Biochemist: Which surface of the target does the binder cover?

Structural biologist: A mostly helical patch of the bacterial transcriptional activator HxlR, with aromatic and aliphatic side chains flanked by charged ones. The structures and outcomes we discuss are all computed, not measured.

Biochemist: The target sequence is: MDKYCQLAQIGYQKFEKVVDILGGKWKLRILYFLGLHRVLRYSELKKLLTPITHKMLSMQLRELEHSGIIIRTEYPQVPPKVEYSISPKGKALMPIFEEMANWIVTYESENQ

The starting binder, a nanobody numbered sequentially along its chain, is: EVQLVESGGGLVQAGGSLRLSCVASGITTNLDLMAWYRQPPGNERDWVATIVDDATVYADSVKGRFTVSRDNAKNTLYLQMNSLEPEDTATYYCWDDSRNIWGQGTLVTVSS

Predicted complex (target, then binder):
Amino acid sequence: MDKYCQLAQIGYQKFEKVVDILGGKWKLRILYFLGLHRVLRYSELKKLLTPITHKMLSMQLRELEHSGIIIRTEYPQVPPKVEYSISPKGKALMPIFEEMANWIVTYESENQ
Amino acid sequence: EVQLVESGGGLVQAGGSLRLSCVASGITTNLDLMAWYRQPPGNERDWVATIVDDATVYADSVKGRFTVSRDNAKNTLYLQMNSLEPEDTATYYCWDDSRNIWGQGTLVTVSS
């Protein structure tokens, strides 16, 4: 069955919402490192994502949290410990990302 | 085909130091992201440290005591372990992100 025809029936607005939720330079990179390490603090993400600015990282994390893709957990201690992890909704994206990676392996790695 | 081989493990007294090596052999392109893990006896494999290009991130339990470095000319990843404690006793594994491959592991035993 033609997969493109099924996308058209879902509609452009739904497809565009994917871009709104996951689009940009940093969100997939954040999700990759959270998947790899399961839980990371803000400072660890900032180091892994150099040269991201503090302002940009904070904004990206807030947007991912707002979309329900990651979980921010604050522990009431002194100083406060804040950790980020992928939510169940975010984990449901992992098979999709795997297919995107397979596409890269198929069409890009040998042409480089 | 790439193989990872860890070495440098052994028996050491608490407070001592060891340097682990992980040599990558075969076709060794795309070793940008590598990590060290460890598996304490009877426990699950735990993340220790990650290196991405020049950036390093460490688990809280080893911060300040362990240092990851690498020599790209030798395709070798290092883990310098200082101020070793009995709780550091484990089999240590290196891991390559690109190929999702593990070494066979090297045993570190820290005696009190």
């Amino acid at each position: 069955m033609d997969k493109y025809c099924q996308l058209a029936q879902i509609g452009y607005q739904k497809f565009e919402k994917v871009v709104d939720i996951l689009g940009g330079k940093w969100k997939l990179r954040i999700l990759y490192f959270l998947g790899l390490h399961r839980v990371l603090r803000y400072s660890e993400l900032k180091k892994l994502l150099t040269p991201i600015t503090h302002k940009m990282l904070s904004m990206q994390l807030r947007e991912l949290e707002h979309s329900g893709i990651i979980i921010r957990t604050e522990y009431p201690q002194v100083p406060p410990k804040v950790e980020y992890s992928i939510s169940p909704k975010g984990k449901a994206l992992m098979p999709i990302f795997e297919e995107m990676a397979n596409w890269i392996v198929t069409y890009e790695s040998e042409n480089q | 085909e790439v193989q990872l081989v860890e070495s440098g493990g052994g028996l050491v007294q608490a407070g001592g130091s060891l340097r682990l090596s992980c040599v990558a052999s075969g076709i060794t392109t795309n070793l940008d992201l590598m990590a060290w893990y460890r598996q304490p006896p009877g426990n699950e494999r735990d993340w220790v440290a990650t290196i991405v290009d020049d950036a390093t991130v460490y688990a809280d339990s080893v911060k300040g005591r362990f240092t990851v470095s690498r020599d790209n000319a030798k395709n070798t990843l290092y883990l310098q372990m200082n101020s070793l404690e009995p709780e550091d006793t484990a089999t240590y594994y290196c891991w390559d992100d690109s190929r999702n491959i593990w070494g066979q592991g090297t045993l570190v035993t820290v005696s009190s």

For the first trial, take D97F in CDR3. The binder's Asp97 rests against the target's Tyr32 and hydrogen-bonds to it. Should we expect an improvement?

Structural biologist: No, expect a decline. The variant cannot be placed reliably on the target. Phenylalanine cannot keep that hydrogen bond, which may be the cost.

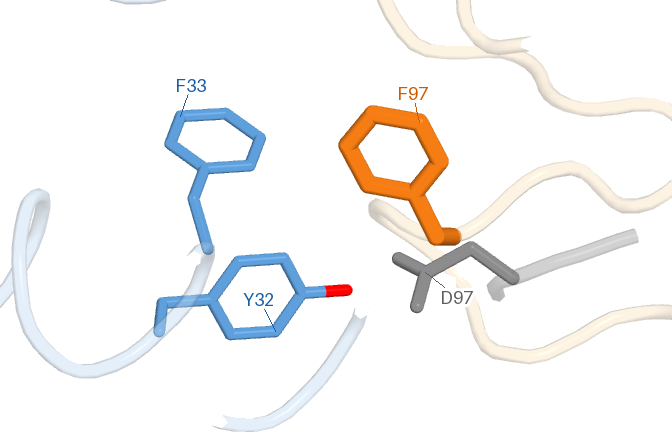
D97F beside target Tyr32 and Phe33, with the old side chain gray, the new one orange and target residues blue. Dashes in these pictures mark polar contacts in a single prediction; some don't hold up in repeat predictions, and the text doesn't count them.

Biochemist: Next come V52R and D53N in CDR2. Val52 lies against target Phe33, while Asp53 has no steady partner. Is this variant predicted to bind more strongly?

Structural biologist: Yes, it appears to, and it becomes the incumbent, the design to beat. Arg52 hydrogen-bonds to the backbone of target Leu48, while Asn53 stays unengaged. Arginine's reach is a plausible explanation, but the two mutations are not separated.

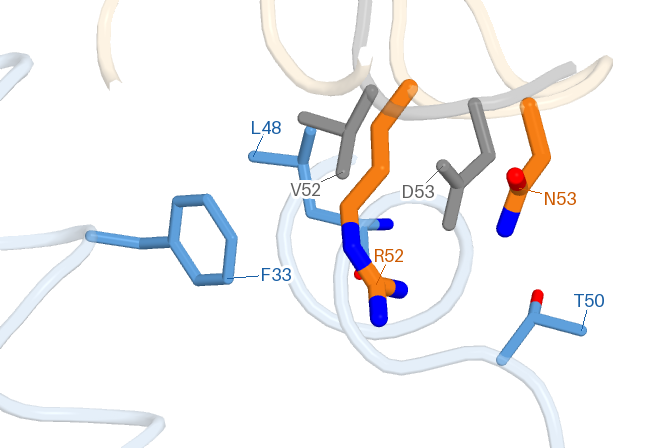
V52R and D53N with target Phe33, Leu48 and Thr50.

Biochemist: Estimate the effect of L33F with R52M. The binder's Leu33, in CDR1, touches the target's Phe33, and Arg52 makes that backbone bond.

Structural biologist: It likely impairs binding severely, and no dependable complex emerges. Methionine cannot donate arginine's hydrogen bond, and the added ring may crowd the target. Either could be responsible.

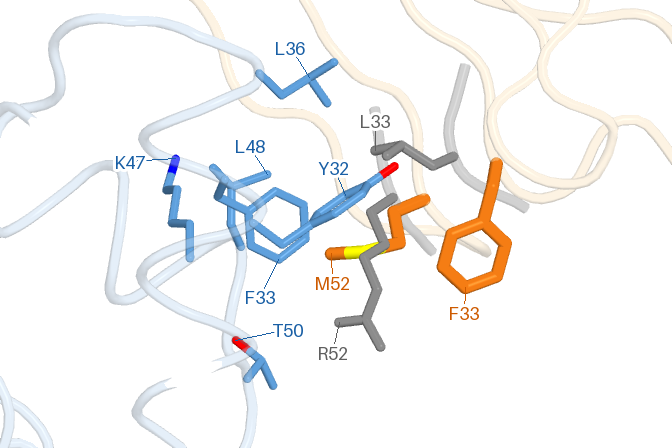
L33F and R52M with target residues including Phe33 and Leu48.

Biochemist: Thr56 in CDR2 only grazes target Lys47. After T56I, does the binder attach better?

Structural biologist: Yes, it is predicted to, and this is the new incumbent. Ile56 still just grazes Lys47, but Arg52 now also lies against target Leu48, with hydrogen bonds to the backbone there and at target Thr50. The benefit may be indirect, through how the loop sits.

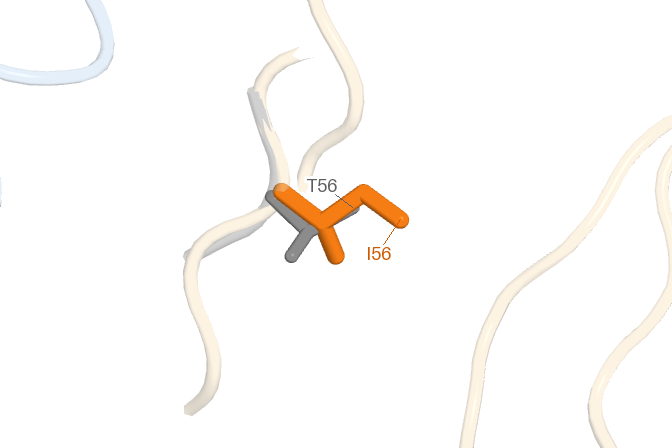
T56I, with no target residue close enough to draw.

Biochemist: The binder's Tyr58 brushes target Glu44. Will Y58L let it engage more strongly?

Structural biologist: No, about as strongly in the prediction, so we keep tyrosine. Leucine makes the same marginal contact, suggesting the ring contributes little.

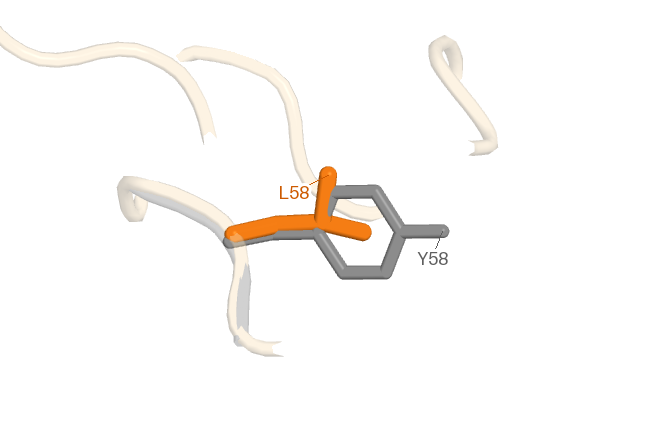
Y58L, with no target residue near enough to show.

Biochemist: Suppose we introduce T50R and Y58F. The binder's Thr50, in CDR2, nestles against target His37 and hydrogen-bonds to it, and Tyr58 skims Glu44. Should we expect an improvement?

Structural biologist: No, expect a steep decline, with no trustworthy binding mode. Since position 58 tolerates leucine, I suspect the arginine, which may be too long for threonine's place.

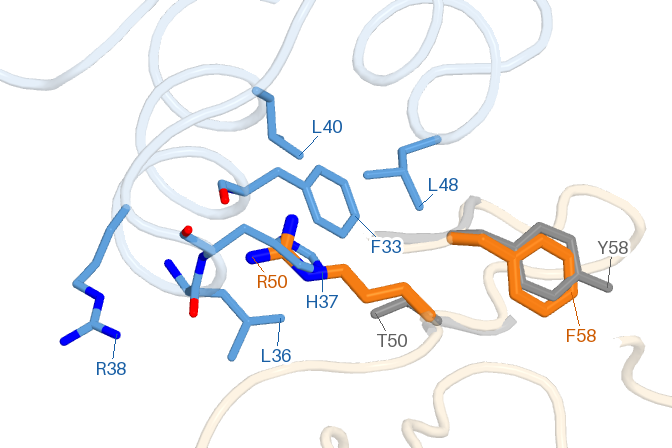
T50R and Y58F laid onto the earlier design's pose, with target residues including His37 and Leu48.

Biochemist: What about L33Y with R52V? Leu33 meets target Phe33, and Arg52 holds the target backbone at Leu48 and Thr50. Is stronger binding predicted?

Structural biologist: No, it appears far weaker, and its placement is uncertain. Returning to valine forfeits arginine's hydrogen bonds, while tyrosine adds bulk. Positions 33 and 52 again change together, so I cannot divide the blame.

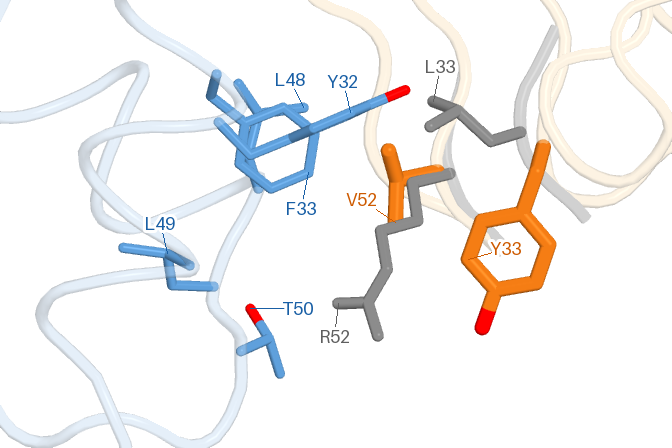
L33Y and R52V with target residues including Phe33, Leu48 and Thr50.

Biochemist: Estimate T50Q with I56W. The binder's Thr50 bonds to target His37, and Ile56 lightly touches Lys47.

Structural biologist: The pair likely impairs binding greatly, leaving no convincing arrangement. Glutamine can hydrogen-bond, but its length may misplace the polar group. The bulky tryptophan could also disturb the loop.

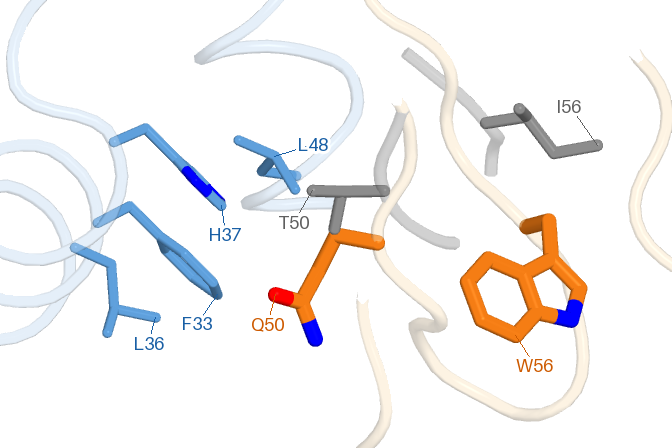
T50Q and I56W with target Phe33, Leu36, His37 and Leu48.

Biochemist: Now T50I and R52K, replacing the threonine bonded to target His37 and the arginine bonded to the target backbone. Does the binder attach better?

Structural biologist: No, it is predicted to attach less well. Ile50 contacts His37 and Leu48 but loses the hydrogen bond. Lys52 touches target Phe33 and Leu48 and keeps the Leu48 backbone bond, though not the one to target Thr50. The binder's Trp47 also gains contact with Leu40. The extra packing apparently fails to repay the lost polar contacts.

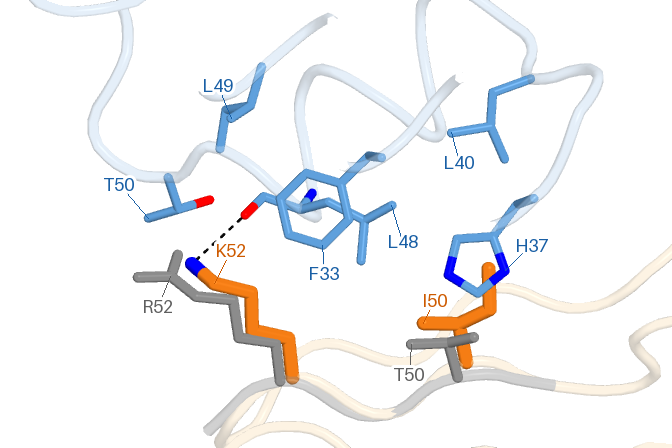
T50I and R52K with target residues including Phe33, His37 and Leu48.

Biochemist: Then T50Y with V57S. The binder's Thr50 pairs with His37, and Val57 in CDR2 sits against target Glu44, Lys47 and Leu48. Will it engage more strongly?

Structural biologist: No, much less strongly by prediction, and it finds no well-defined position. Tyrosine may be too large beside His37, and serine offers little nonpolar surface to Leu48.

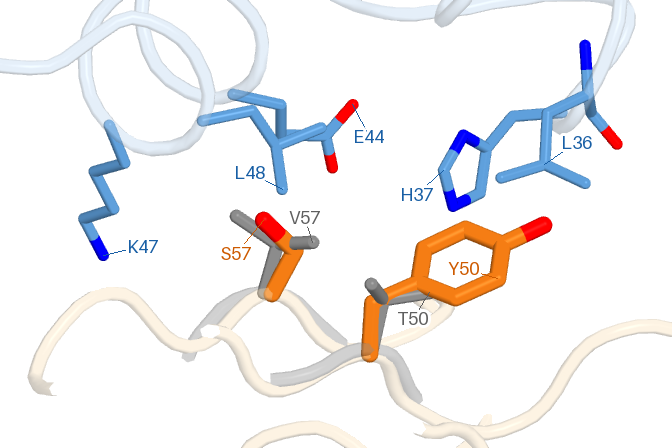
T50Y and V57S laid onto the earlier design's pose, with target residues including His37, Glu44, Lys47 and Leu48.

Biochemist: Back to Asp97, the partner of target Tyr32. If we introduce D97L, should we expect an improvement?

Structural biologist: No, expect a decline. Leu97 contacts target Leu36 instead, and the binder's Thr50 loses its packing against His37. Both hydrophobic replacements at 97 fare worse, which suggests the Tyr32 hydrogen bond matters.

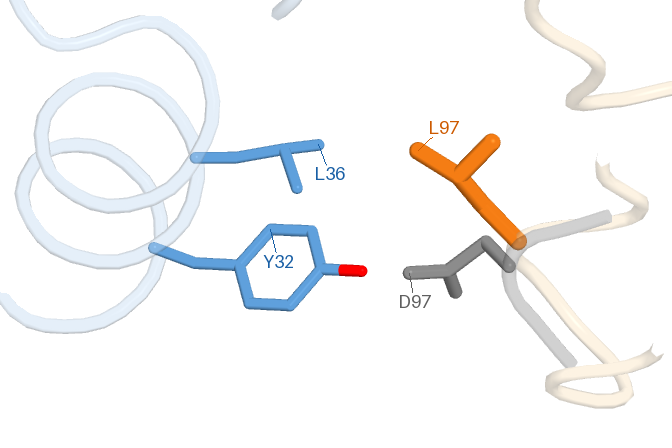
D97L with target Tyr32 and Leu36.

Biochemist: Consider N30L and R52Q. Asn30 in CDR1 glances off target Gln112, while Arg52 bonds to the backbone and leans on Leu48. Is stronger binding predicted?

Structural biologist: No, it appears weaker. Leu30 has no stable contact, and Gln52 merely brushes target Phe33 and Leu48. A new salt bridge between binder Asp60 and target Lys81 does not rescue it. Losing arginine's grip is the likelier cause.

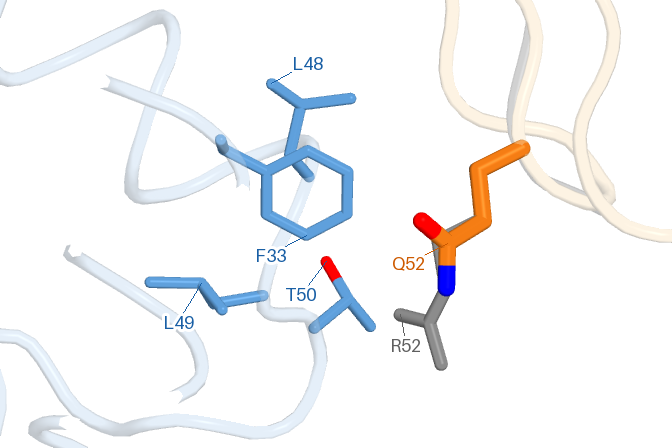
R52Q with target Phe33, Leu48, Leu49 and Thr50.

Biochemist: Estimate V57T with W95Y. Val57 lies on target Glu44, Lys47 and Leu48, and Trp95 in CDR3 covers Leu36.

Structural biologist: They likely impair binding sharply, and the complex is too uncertain to read. Threonine puts a hydroxyl where a methyl was, and tyrosine is smaller than tryptophan. Both could erode hydrophobic contact.

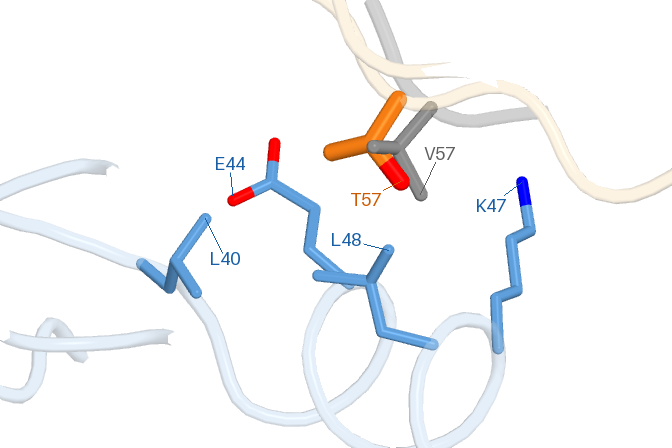
V57T with target Leu40, Glu44, Lys47 and Leu48.

Biochemist: Ile56 is only just in contact with target Lys47. After I56D, does the binder attach better?

Structural biologist: No, it is predicted to attach far less well, with no credible placement. Aspartate near lysine sounds attractive, and the contacts do not explain the loss.

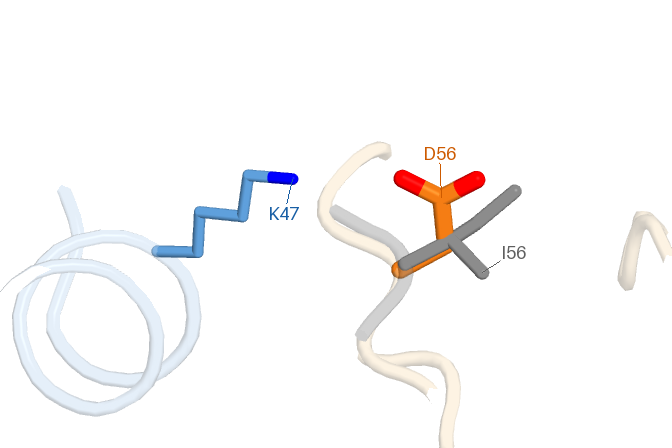
I56D with target Lys47.

Biochemist: Take R52V with S98N. Arg52 holds the target at Leu48 and Thr50, and Ser98 in CDR3 has no lasting contact. Will the binder engage more strongly?

Structural biologist: No, we expect much weaker engagement, and the binding mode is unresolved. With Ser98 contributing no obvious contact, suspicion falls on losing arginine, though that mutation is not isolated.

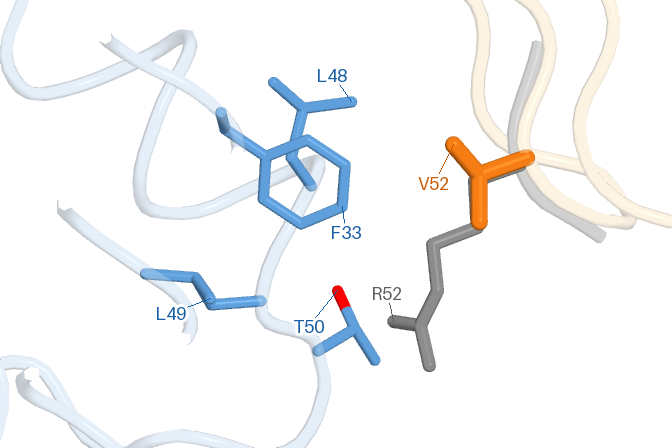
R52V with target Phe33, Leu48, Leu49 and Thr50.

Biochemist: If we introduce V57I, where valine rests on target Glu44, Lys47 and Leu48, should we expect an improvement?

Structural biologist: Yes, an improvement is expected, and this becomes the incumbent. Ile57 keeps those contacts and also reaches target His37. Its extra carbon probably fills spare room while preserving valine's branched, nonpolar character.

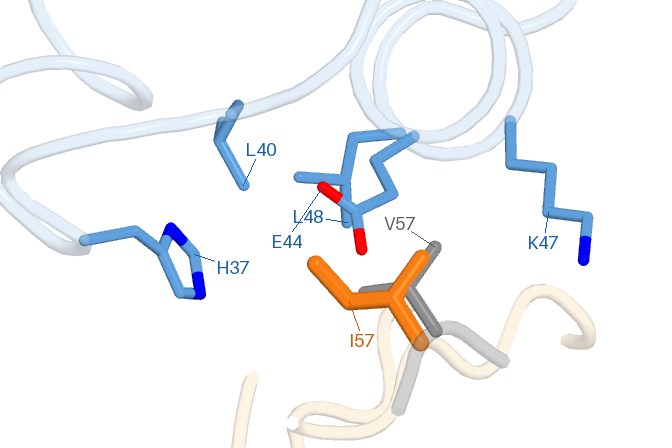
V57I with target His37, Leu40, Glu44, Lys47 and Leu48.

Biochemist: Now R52N with I57V. In this incumbent, Arg52 lies against Leu48 and bonds to its backbone, and Ile57 spans His37, Glu44, Lys47 and Leu48. Is stronger binding predicted?

Structural biologist: No, it appears far weaker. Asn52 keeps the backbone bond but loses the packing against Leu48, and Val57 no longer reaches His37. The binder's Trp47 gains a hydrogen bond to His37, yet that seems not to offset shortening both side chains.

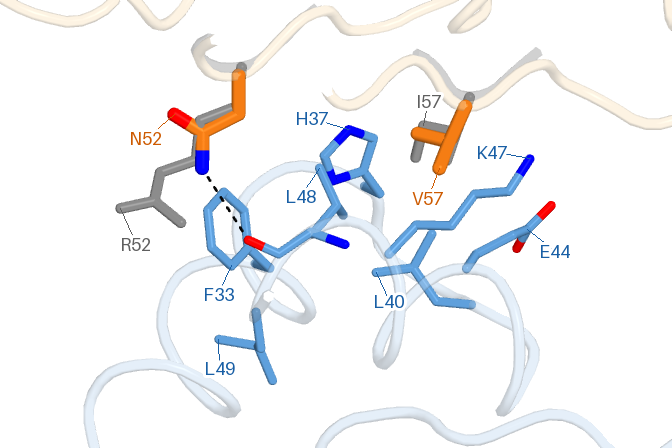
R52N and I57V with target residues including His37, Lys47 and Leu48.

Biochemist: Estimate R52I with I56D. Arg52 engages target Leu48, and Ile56 skims Lys47.

Structural biologist: The combination likely impairs binding. Ile52 rests on target Phe33, giving up the Leu48 contacts. Asp56 forms a salt bridge and a backbone hydrogen bond with Lys47, and binder Lys63 pairs with target Glu44. So aspartate can reach the lysine in this setting, but the new charge pairs apparently do not make up for what arginine and isoleucine provide.

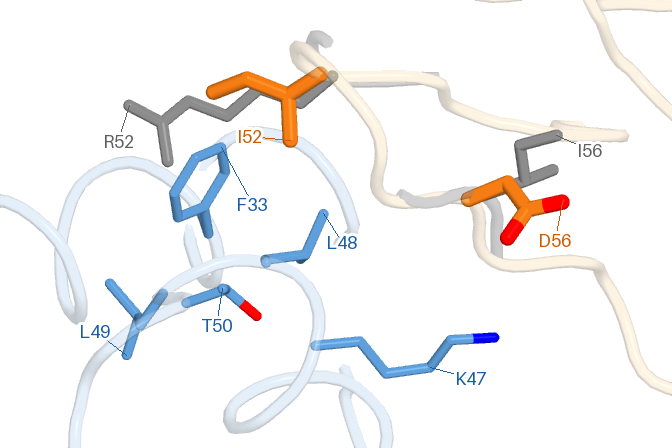
R52I and I56D with target residues including Phe33, Lys47 and Leu48.

Biochemist: Which design is best overall?

Structural biologist: The one carrying V52R, D53N, T56I and V57I. It is predicted to bind far better than the start, though the modelled interface is only moderately confident.

Its sequence is: EVQLVESGGGLVQAGGSLRLSCVASGITTNLDLMAWYRQPPGNERDWVATIRNDAIIYADSVKGRFTVSRDNAKNTLYLQMNSLEPEDTATYYCWDDSRNIWGQGTLVTVSS

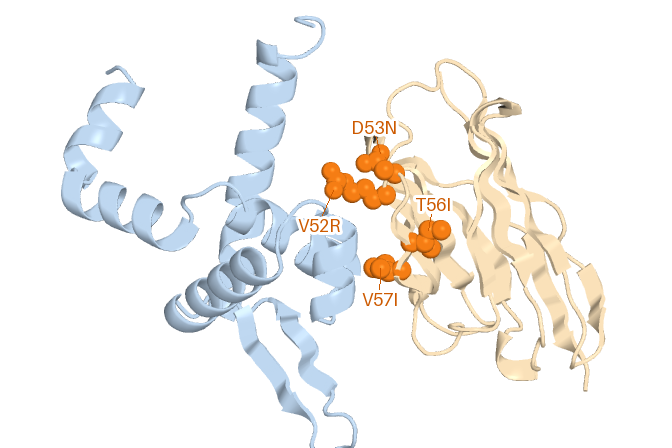
The final complex, with the target pale blue, the binder pale orange and the side chains that differ from the start as orange spheres.

Biochemist: So what does this target want from a binder?

Structural biologist: The predictions favor a CDR2 fitted closely around target His37 and Leu48. That means a small hydrogen-bonding threonine at binder position 50, an arginine at 52 that both lies on Leu48 and bonds to its backbone, and a nonpolar isoleucine at 57. They also prefer isoleucine at 56, despite its slight contact, and aspartate at 97 for target Tyr32.

Around that core, the binder's Leu33 meets target Phe33, Trp95 covers Leu36 and Ala55 touches Lys47. From the framework, Trp47 rests on His37 and Asp60 forms a salt bridge with Arg41. Position 58 appears more forgiving.

The predictions discourage hydrophobic residues at 97 and aspartate at 56. They also argue against larger residues at 50, aromatics at 33, polar residues at 57 and giving up Arg52, although that evidence comes from paired mutations. New salt bridges or extra packing bring no predicted net gain in the variants that sacrifice the core contacts.